Designing a minibinder against an NAD-dependent epimerase/dehydratase family protein

Target sequence: MSQTAVVVGATGVVGRALVDRLSRHPNIDQIRTLTRRPAPHPSAKVDNRVIDFDHLSQYGELMRGDLLFSCLGTTKKQAGSIQAQRKVDVTYQWRIAELAAEQGVGHYLLVSASGADAHSRSPYLKMKGELEQRVQSLPFNRISLFQPSLLLGQRSDFRPGETLAALVMPLLCRLPGLRRYRPILGDQVAAKMVAVSQSPGHPIETFRLDALFDIEEHR

Starting binder: SMPSREELREVFIIVFEAAIERAEEGELDLDEFLNAFKDFLDQFGDVDFEEEGLDASEMTPEELFDLASDNLSSEQLAILVMDLMHRAAQ

Structure prediction before any mutation:
């Protein structure tokens, strides 16, 4: 099977790992990454396109494909205001999803967040929840929502046997329910997203917290 | 199941005190640890320490927990506690 994946947020924590994994997947023939600045990738499957996110209507044809992986995100600090953050996290992602649906993309895969809720008092979680609701009105055959806990960047020189055992394990033994809220690597989220994109499933599915660690693929 | 507020408080204080101890031993950068806490509250709790005139280095772990608990949901508070535990264990 030969599929085209469209990726937004390809330079972020999840998106970078996602493009790497897609480039090695036998069912993925082409990966079109849509970025604000050039983001070359060594794989011949990757077709990086620089676009103006403030004028998306002229780029509709670039949204064509089988899969849309939506991994955009910023912070209030990086964006400069809540309104600037909303523009990236909600407005751009929703508009791209809308264009992709018009171009016949069948499966939409969104990185959201644990606790996403359109009625949340947290502006961040409210924006995530609003996007989740809005994209479900679009005529995708399949929508997959991924709600991680806090994302870790690339792995550091972490030595989990010594300090982790001395501090973390006693606390988790006393409060095992706390374990489900542990931080998650962007690569772990990416691995789950690829697995879901290549497996059958329900028209609307949400994978949150521990569900993101449960990856079952045939070799 | 979700830990209670009091259970989260206990773990938070233990983790924070461990981070302070490791910082006193030169094994942890306390400024980076406090920045992680402040950034989390800014993003998820809409608390900007500079705009509010708050100095986290002058607050006790108990005061920091109360601030976090007052501005975060139970789920967000659990996520924060786990992030700080991970950082204190590095």
């Amino acid at each position: 099977m030969s599929q085209t994946a469209v990726v937004v947020g390809a330079t972020g924590v999840v998106g970078r790992a996602l493009v790497d994994r897609l480039s090695r997947h036998p069912n993925i023939d082409q990966i079109r990454t849509l970025t604000r600045r050039p983001a070359p990738h060594p794989s011949a499957k990757v077709d990086n396109r620089v676009i103006d996110f403030d004028h998306l209507s002229q780029y509709g044809e670039l949204m064509r494909g089988d899969l849309l992986f939506s991994c955009l995100g910023t912070t209030k600090k990086q964006a400069g205001s809540i309104q600037a953050q909303r523009k990236v996290d909600v407005t751009y992602q929703w508009r791209i999803a809308e264009l992709a649906a018009e171009q016949g993309v069948g499966h939409y895969l969104l990185v959201s967040a644990s606790g996403a809720d359109a009625h949340s008092r947290s502006p961040y979680l409210k924006m995530k929840g609003e996007l989740e609701q809005r994209v479900q009105s679009l005529p995708f055959n399949r929508i997959s929502l991924f709600q991680p806990s806090l994302l870790l960047g690339q792995r550091s020189d972490f030595r989990p046997g010594e300090t982790l055992a001395a501090l973390v394990m006693p606390l988790l033994c006393r409060l095992p329910g706390l374990r489900r809220y542990r931080p998650i690597l962007g690569d772990q989220v990416a691995a789950k997203m690829v697995a879901v994109s290549q497996s059958p499933g329900h028209p609307i599915e949400t994978f949150r917290l521990d569900a993101l660690f449960d990856i079952e693929e045939h070799r | 199941s979700m830990p209670s507020r009091e259970e989260l408080r206990e773990v938070f204080i233990i983790v924070f005190e461990a981070a302070i101890e490791r910082a006193e031993e030169g094994e942890l950068d306390l400024d980076e640890f406090l920045n992680a806490f402040k950034d989390f509250l800014d993003q998820f709790g809409d608390v900007d320490f500079e705009e509010e005139g708050l100095d986290a280095s002058e607050m006790t772990p108990e005061e920091l927990f109360d601030l976090a608990s007052d501005n975060l949901s139970s789920e967000q508070l659990a996520i924060l506690v786990m992030d700080l535990m991970h950082r204190a264990a590095q």

All structures and outcomes here are computed predictions, untested by experiment.

The binder's Asp83 and Gln90 rest on target Leu150 and Phe158, respectively. True or false: D83Y/Q90F weakens predicted binding? False; it improves, and this design becomes the incumbent, the base for further swaps. Tyr83 keeps Leu150, while Phe90 covers target Phe158 and Arg159. An aromatic ring probably suits the greasy leucine better than a charge does, though either swap could be responsible.

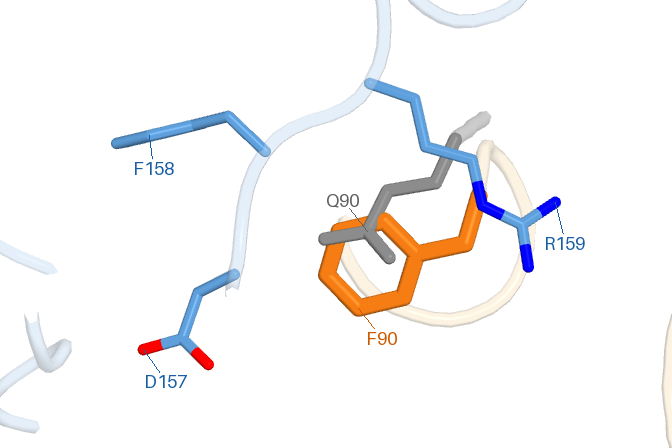
Q90F near target Phe158 and Arg159, with the old side chain gray, the new orange and target residues blue. Each close-up shows one of several predicted models, with close polar atoms joined by dashes; a bond that most other predictions lack is treated as absent in the text.

Is predicted binding impaired by R22K/A78S, where binder Arg22 sits near the like-charged target Arg159 and Ala78 meets target Tyr181? Yes, impaired. Lys22 reaches target Thr163 and Ser78 stays on Tyr181, whose ring may prefer a nonpolar neighbor.

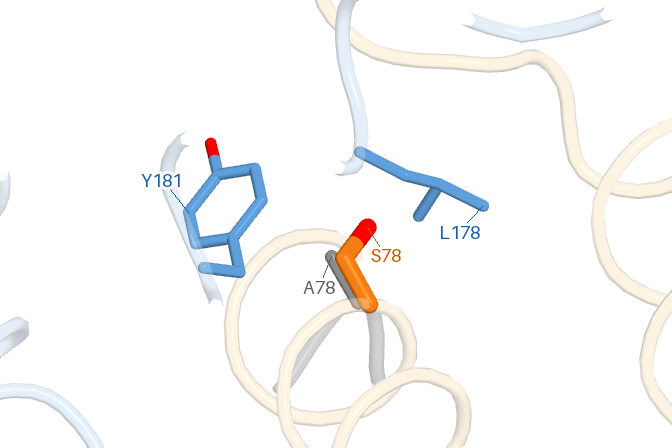
A78S near target Leu178 and Tyr181.

Binder Gln43 lies against target Thr75 and Tyr124, while Ala89 grazes the target helix around Leu164. Is Q43A/A89W a better binder than the incumbent? No, it is predicted to be poorer. Trp89 settles on target Thr163 and Leu164, but Ala43 hardly reaches its partners, a loss that may outweigh the gain.

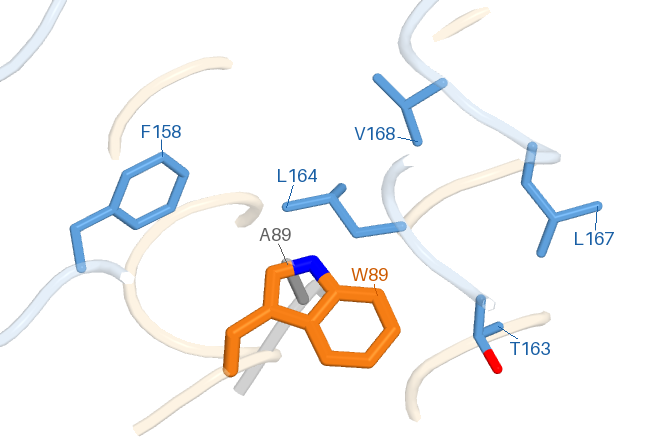
A89W near target Thr163 and Leu164.

Does A78W/A89Y, enlarging the binder's alanines beside target Tyr181 and Leu164, outperform the incumbent? No, it is predicted to underperform badly. The binder cannot be placed reliably, so crowding by the rings is only a guess.

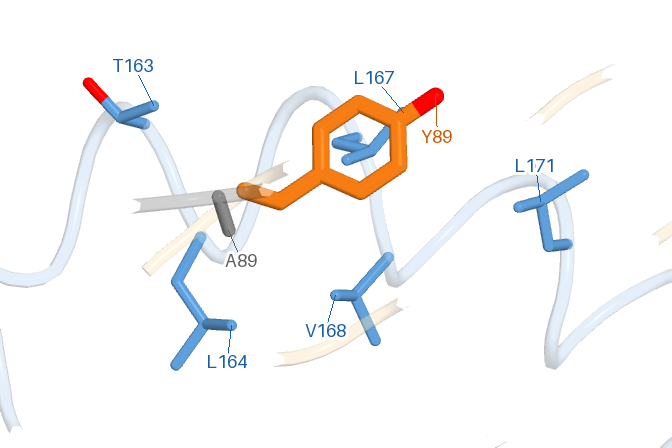
A89Y overlaid on the earlier pose, near target Leu164 and Val168.

Binder Asp46 forms a salt bridge with target Lys76 and touches Pro123; binder Ile79 meets target Tyr181. Should D46I/I79Y keep, gain or lose binding? It is expected to lose a great deal. Ile46 touches target Ser122 and Tyr79 hydrogen-bonds to target Ser114, but Lys76 loses its bridges to binder positions 42 and 46, which may be the greater cost.

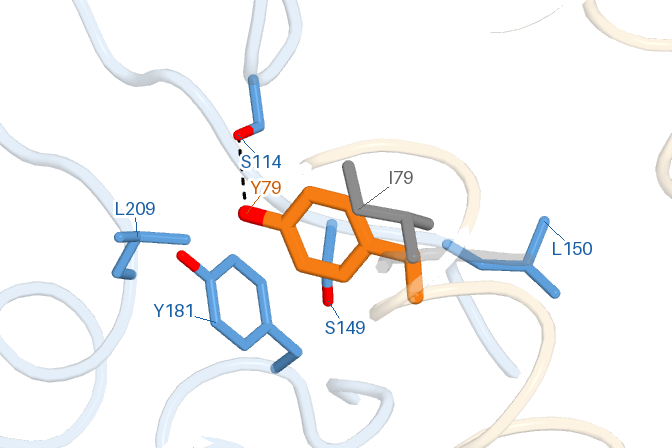
I79Y near target Ser114, Ser149, Tyr181 and Leu209.

Binder Ala18 skims target Leu167, and His86 leans on target Leu152. True or false: A18I/H86W binds less well than the incumbent? True, as modelled. Ile18 packs against Leu167, and Trp86 trades Leu152 for target Phe158, Leu164 and Pro183. These contacts do not explain the decline.

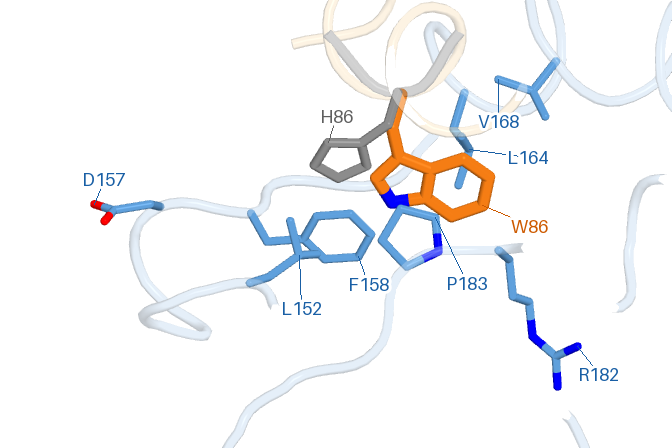
H86W near target Leu152, Phe158 and Pro183.

Is binding impaired by F40V/I79V, which trims the binder's side chains on target Leu150 and Tyr181? No, it is predicted to be preserved, and the incumbent stays. Val40 only brushes Leu150, but Val79 now touches both target residues, perhaps compensating.

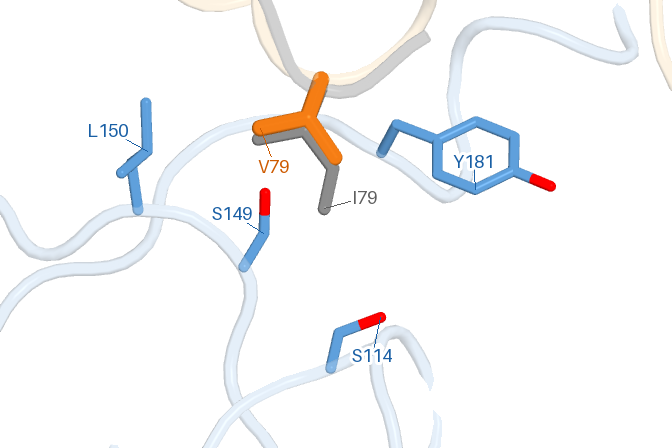
I79V near target Leu150 and Tyr181.

Binder Asp39 pairs with target Lys77, and Phe90 covers target Phe158 and Arg159. Does D39Q/F90D make a better binder? No, it is predicted to be on par and is not kept. The salt bridge goes and Asp90 scarcely reaches Phe158, which binder Ala89 now contacts. Neither old side chain seems essential.

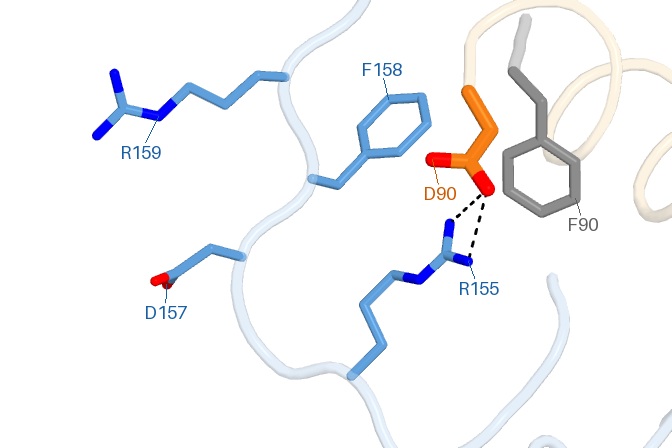
F90D near target Phe158 and Arg159.

Does Y83L/F90Q, removing the binder's rings from target Leu150, Phe158 and Arg159, outperform the incumbent? No, its computed binding is weaker. Leu83 still meets Leu150, and Gln90 hydrogen-bonds to the backbone of target Asp157. Leucine may fill the space less well than tyrosine, though that swap is not isolated.

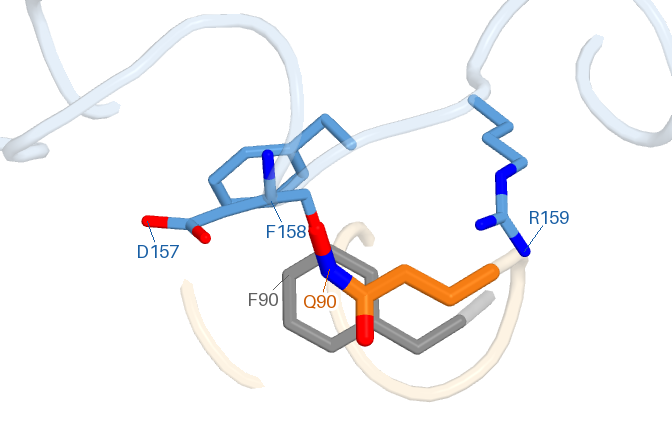
F90Q near target Asp157, Phe158 and Arg159.

Binder Met2 lies on target Tyr181, and Tyr83 on target Leu150. Would M2W/Y83T keep, gain or lose binding? A heavy loss is predicted, with no dependable placement of the binder. Tryptophan may be too bulky, or threonine too short.

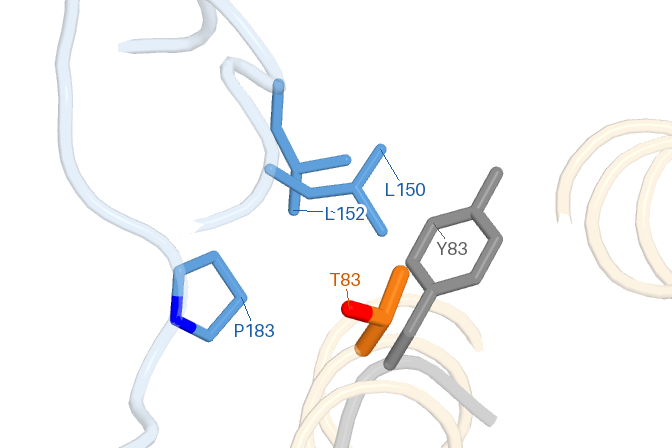
Y83T near target Leu150, Leu152 and Pro183.

Binder Arg22 still faces target Arg159, and Gln43 touches target Thr75 and Tyr124. True or false: R22D/Q43I weakens binding? False; predicted binding improves, giving a new incumbent. Asp22 hydrogen-bonds to the target backbone at Gly161, Thr163 and Leu164, and to the Thr163 side chain. Ile43 meets target Tyr124 and Arg155, its backbone bonding to target Ser122. Aspartate plausibly removes repulsion and caps the start of a target helix, though isoleucine may contribute too.

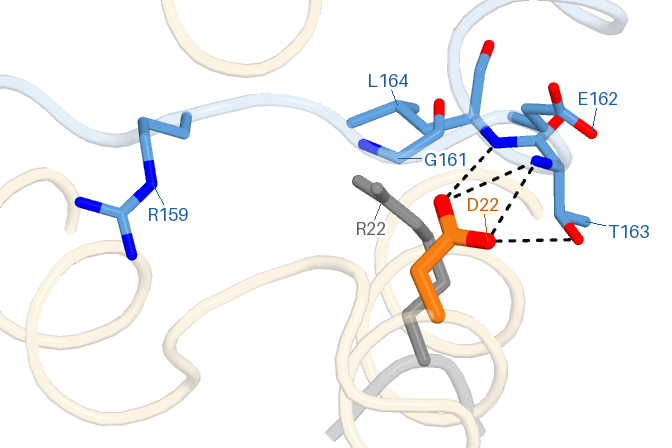
R22D near target Arg159, Gly161, Thr163 and Leu164.

Binder Asp42 pairs with target Lys76, while Arg87 lies along target Asp157, Phe158 and Pro160, bonding to the Phe158 backbone. Does D42E/R87E impair binding? No, predicted binding holds, and the incumbent remains. Glu42 merely grazes target Lys77 and Glu87 has no lasting partner, but binder Asp46 regains a bridge to Lys76, possibly offsetting the losses.

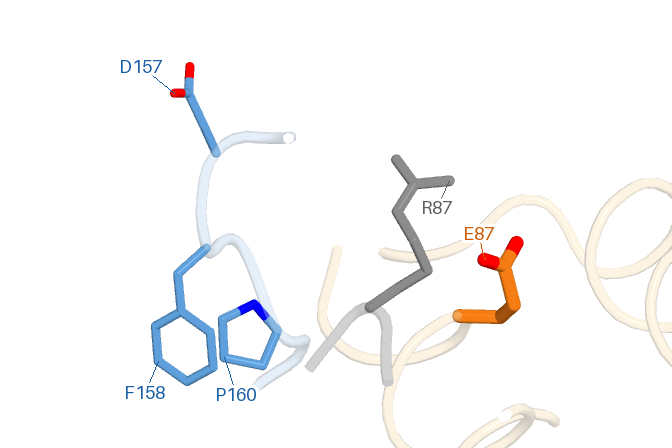
R87E near target Asp157, Phe158 and Pro160.

Binder Leu8 brushes target Leu178; Phe44 nestles among target Tyr124, Leu125 and Leu150, its backbone bonded to Ser122. Is L8E/F44A the better binder? No, it is predicted to be far poorer, with no trustworthy pose. Losing the ring may empty a hydrophobic patch, or glutamate may unsettle the binder's first helix.

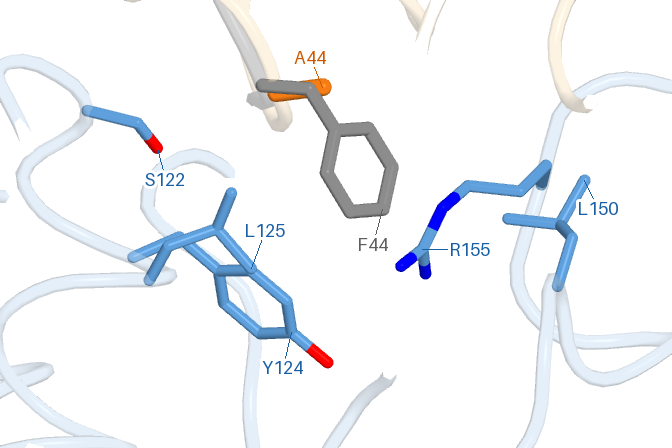
F44A overlaid on the earlier pose, near target Tyr124, Leu125 and Leu150.

Binder Glu7 and Val11 touch target Leu175 and Leu171, respectively. Does E7I/V11D outperform the incumbent? No, predicted binding falls sharply and the docking is uncertain. A charge facing leucine at position 11 is a plausible cause.

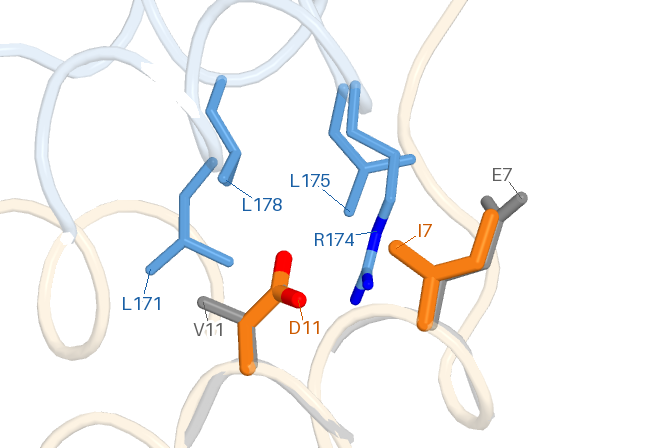
E7I/V11D overlaid on the earlier pose, near target Leu171 and Leu175.

Binder Val11 meets target Leu171, and Ala36 meets target Ser156 and Phe158. Is V11F/A36Q expected to keep, gain or lose binding? To lose it. Phe11 adds target Arg174, Leu175 and Leu178, but Gln36 makes little contact and binder Tyr83 loses a hydrogen bond to the Ser156 backbone, suggesting a disturbed fit along that loop.

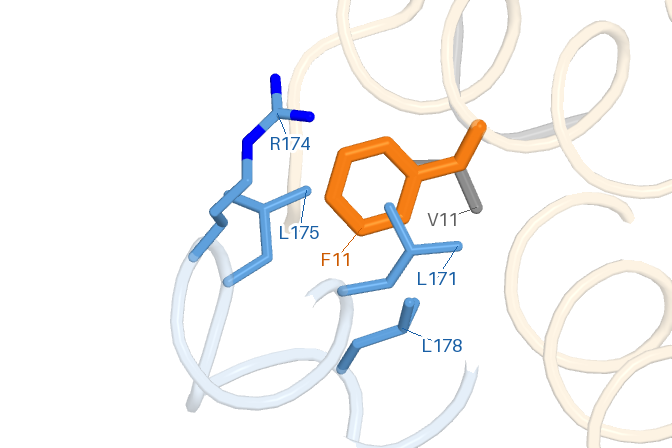
V11F near target Leu171, Arg174, Leu175 and Leu178.

Binder Ser73 has no stable target partner, and Phe90 now rests on target Arg182. True or false: S73G/F90Q binds less well? False; it is predicted to bind better and becomes the incumbent. Gln90 hydrogen-bonds to target Ser156, binder Glu21 bonds to target Thr163, and binder Asp46 bridges to target Lys76, although Asp22 releases target Gly161. Gly73 stays unengaged but may relax its loop. F90Q earlier accompanied a decline, so credit is uncertain.

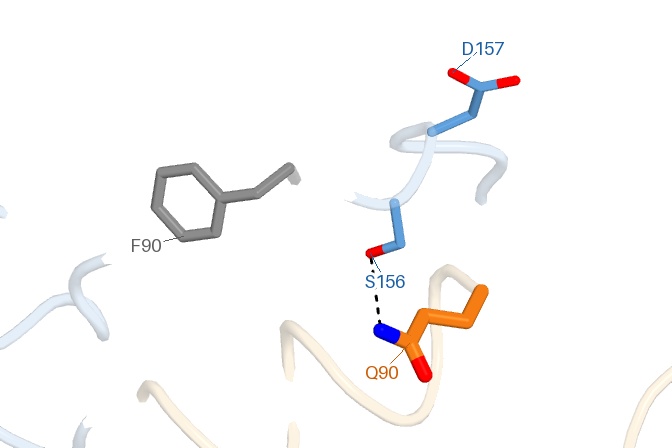
F90Q near target Ser156 and Asp157, with the old binder overlaid on the new pose.

Binder Glu75 hydrogen-bonds to target Ser114 and Gly115, touches Tyr181 and pairs with Arg208. Binder Ala89 now hugs target Phe158 and Pro160, bonding backbone to backbone with Arg159. Is predicted binding impaired by E75M/A89Y? Yes, severely, and no reliable pose emerges. Methionine cannot reproduce that polar network, and tyrosine may crowd the loop.

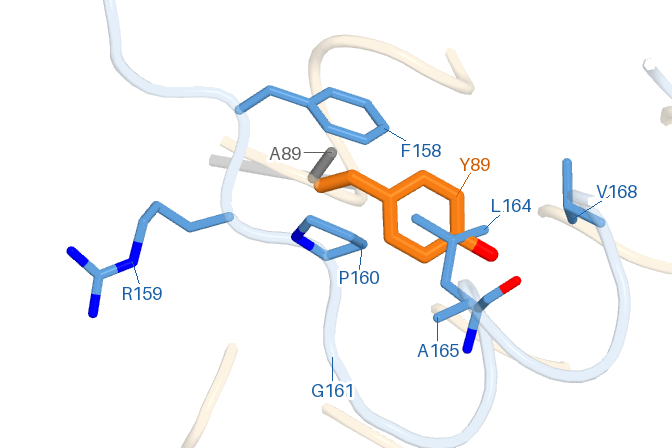
A89Y overlaid on the earlier pose, near target Phe158, Arg159 and Pro160.

Binder Glu21 hydrogen-bonds to target Thr163, and Ala78 sits on target Tyr181. Does E21H/A78T make a better binder? No, a poorer one is predicted. Both new residues touch the same partners, but the hydrogen bonds from binder positions 21 and 90 disappear, which may explain the drop.

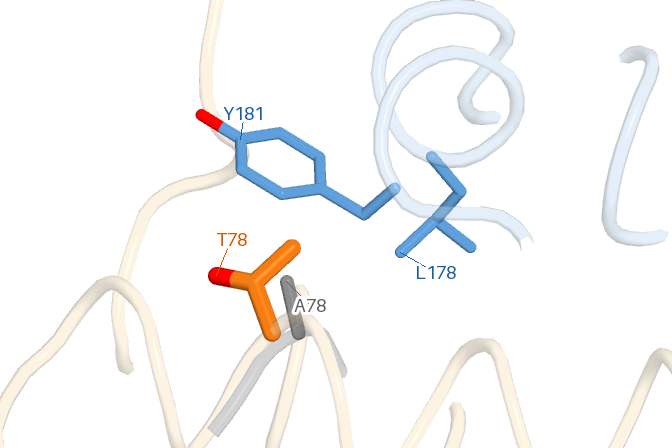
A78T near target Leu178 and Tyr181.

The best design carries R22D/Q43I/S73G/D83Y, with position 90 back to glutamine, and is predicted to bind far better than the start.

Its sequence: SMPSREELREVFIIVFEAAIEDAEEGELDLDEFLNAFKDFLDIFGDVDFEEEGLDASEMTPEELFDLASDNLGSEQLAILVMYLMHRAAQ

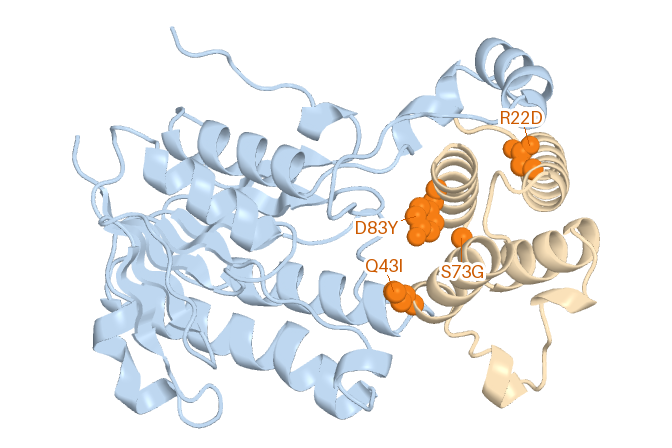
The final complex, with the target pale blue, the binder pale orange and changed side chains as orange spheres.

What does this target want from a binder? The predictions favor hydrophobic cover: binder Ile43, Phe44 and Tyr83 across target Tyr124, Leu125 and Leu150; binder Val11 and Ile14 on target Leu171; and binder Met2, Ala78, Ile79 and Met82 around target Tyr181. They also favor acids at binder positions 10, 46 and 75, facing target Arg174, Lys76 and Arg208, and hydrogen bonds from binder Glu21 and Gln90. Aspartate appears preferable to a positive charge at 22, though it is not among the final design's main contacts.

Since swaps came in pairs, individual blame is tentative, but the predictions favor keeping binder positions 78 and 89 small, and avoiding a charge at 11, the loss of the rings at 44 and 83, or the removal of the acids at 46 and 75.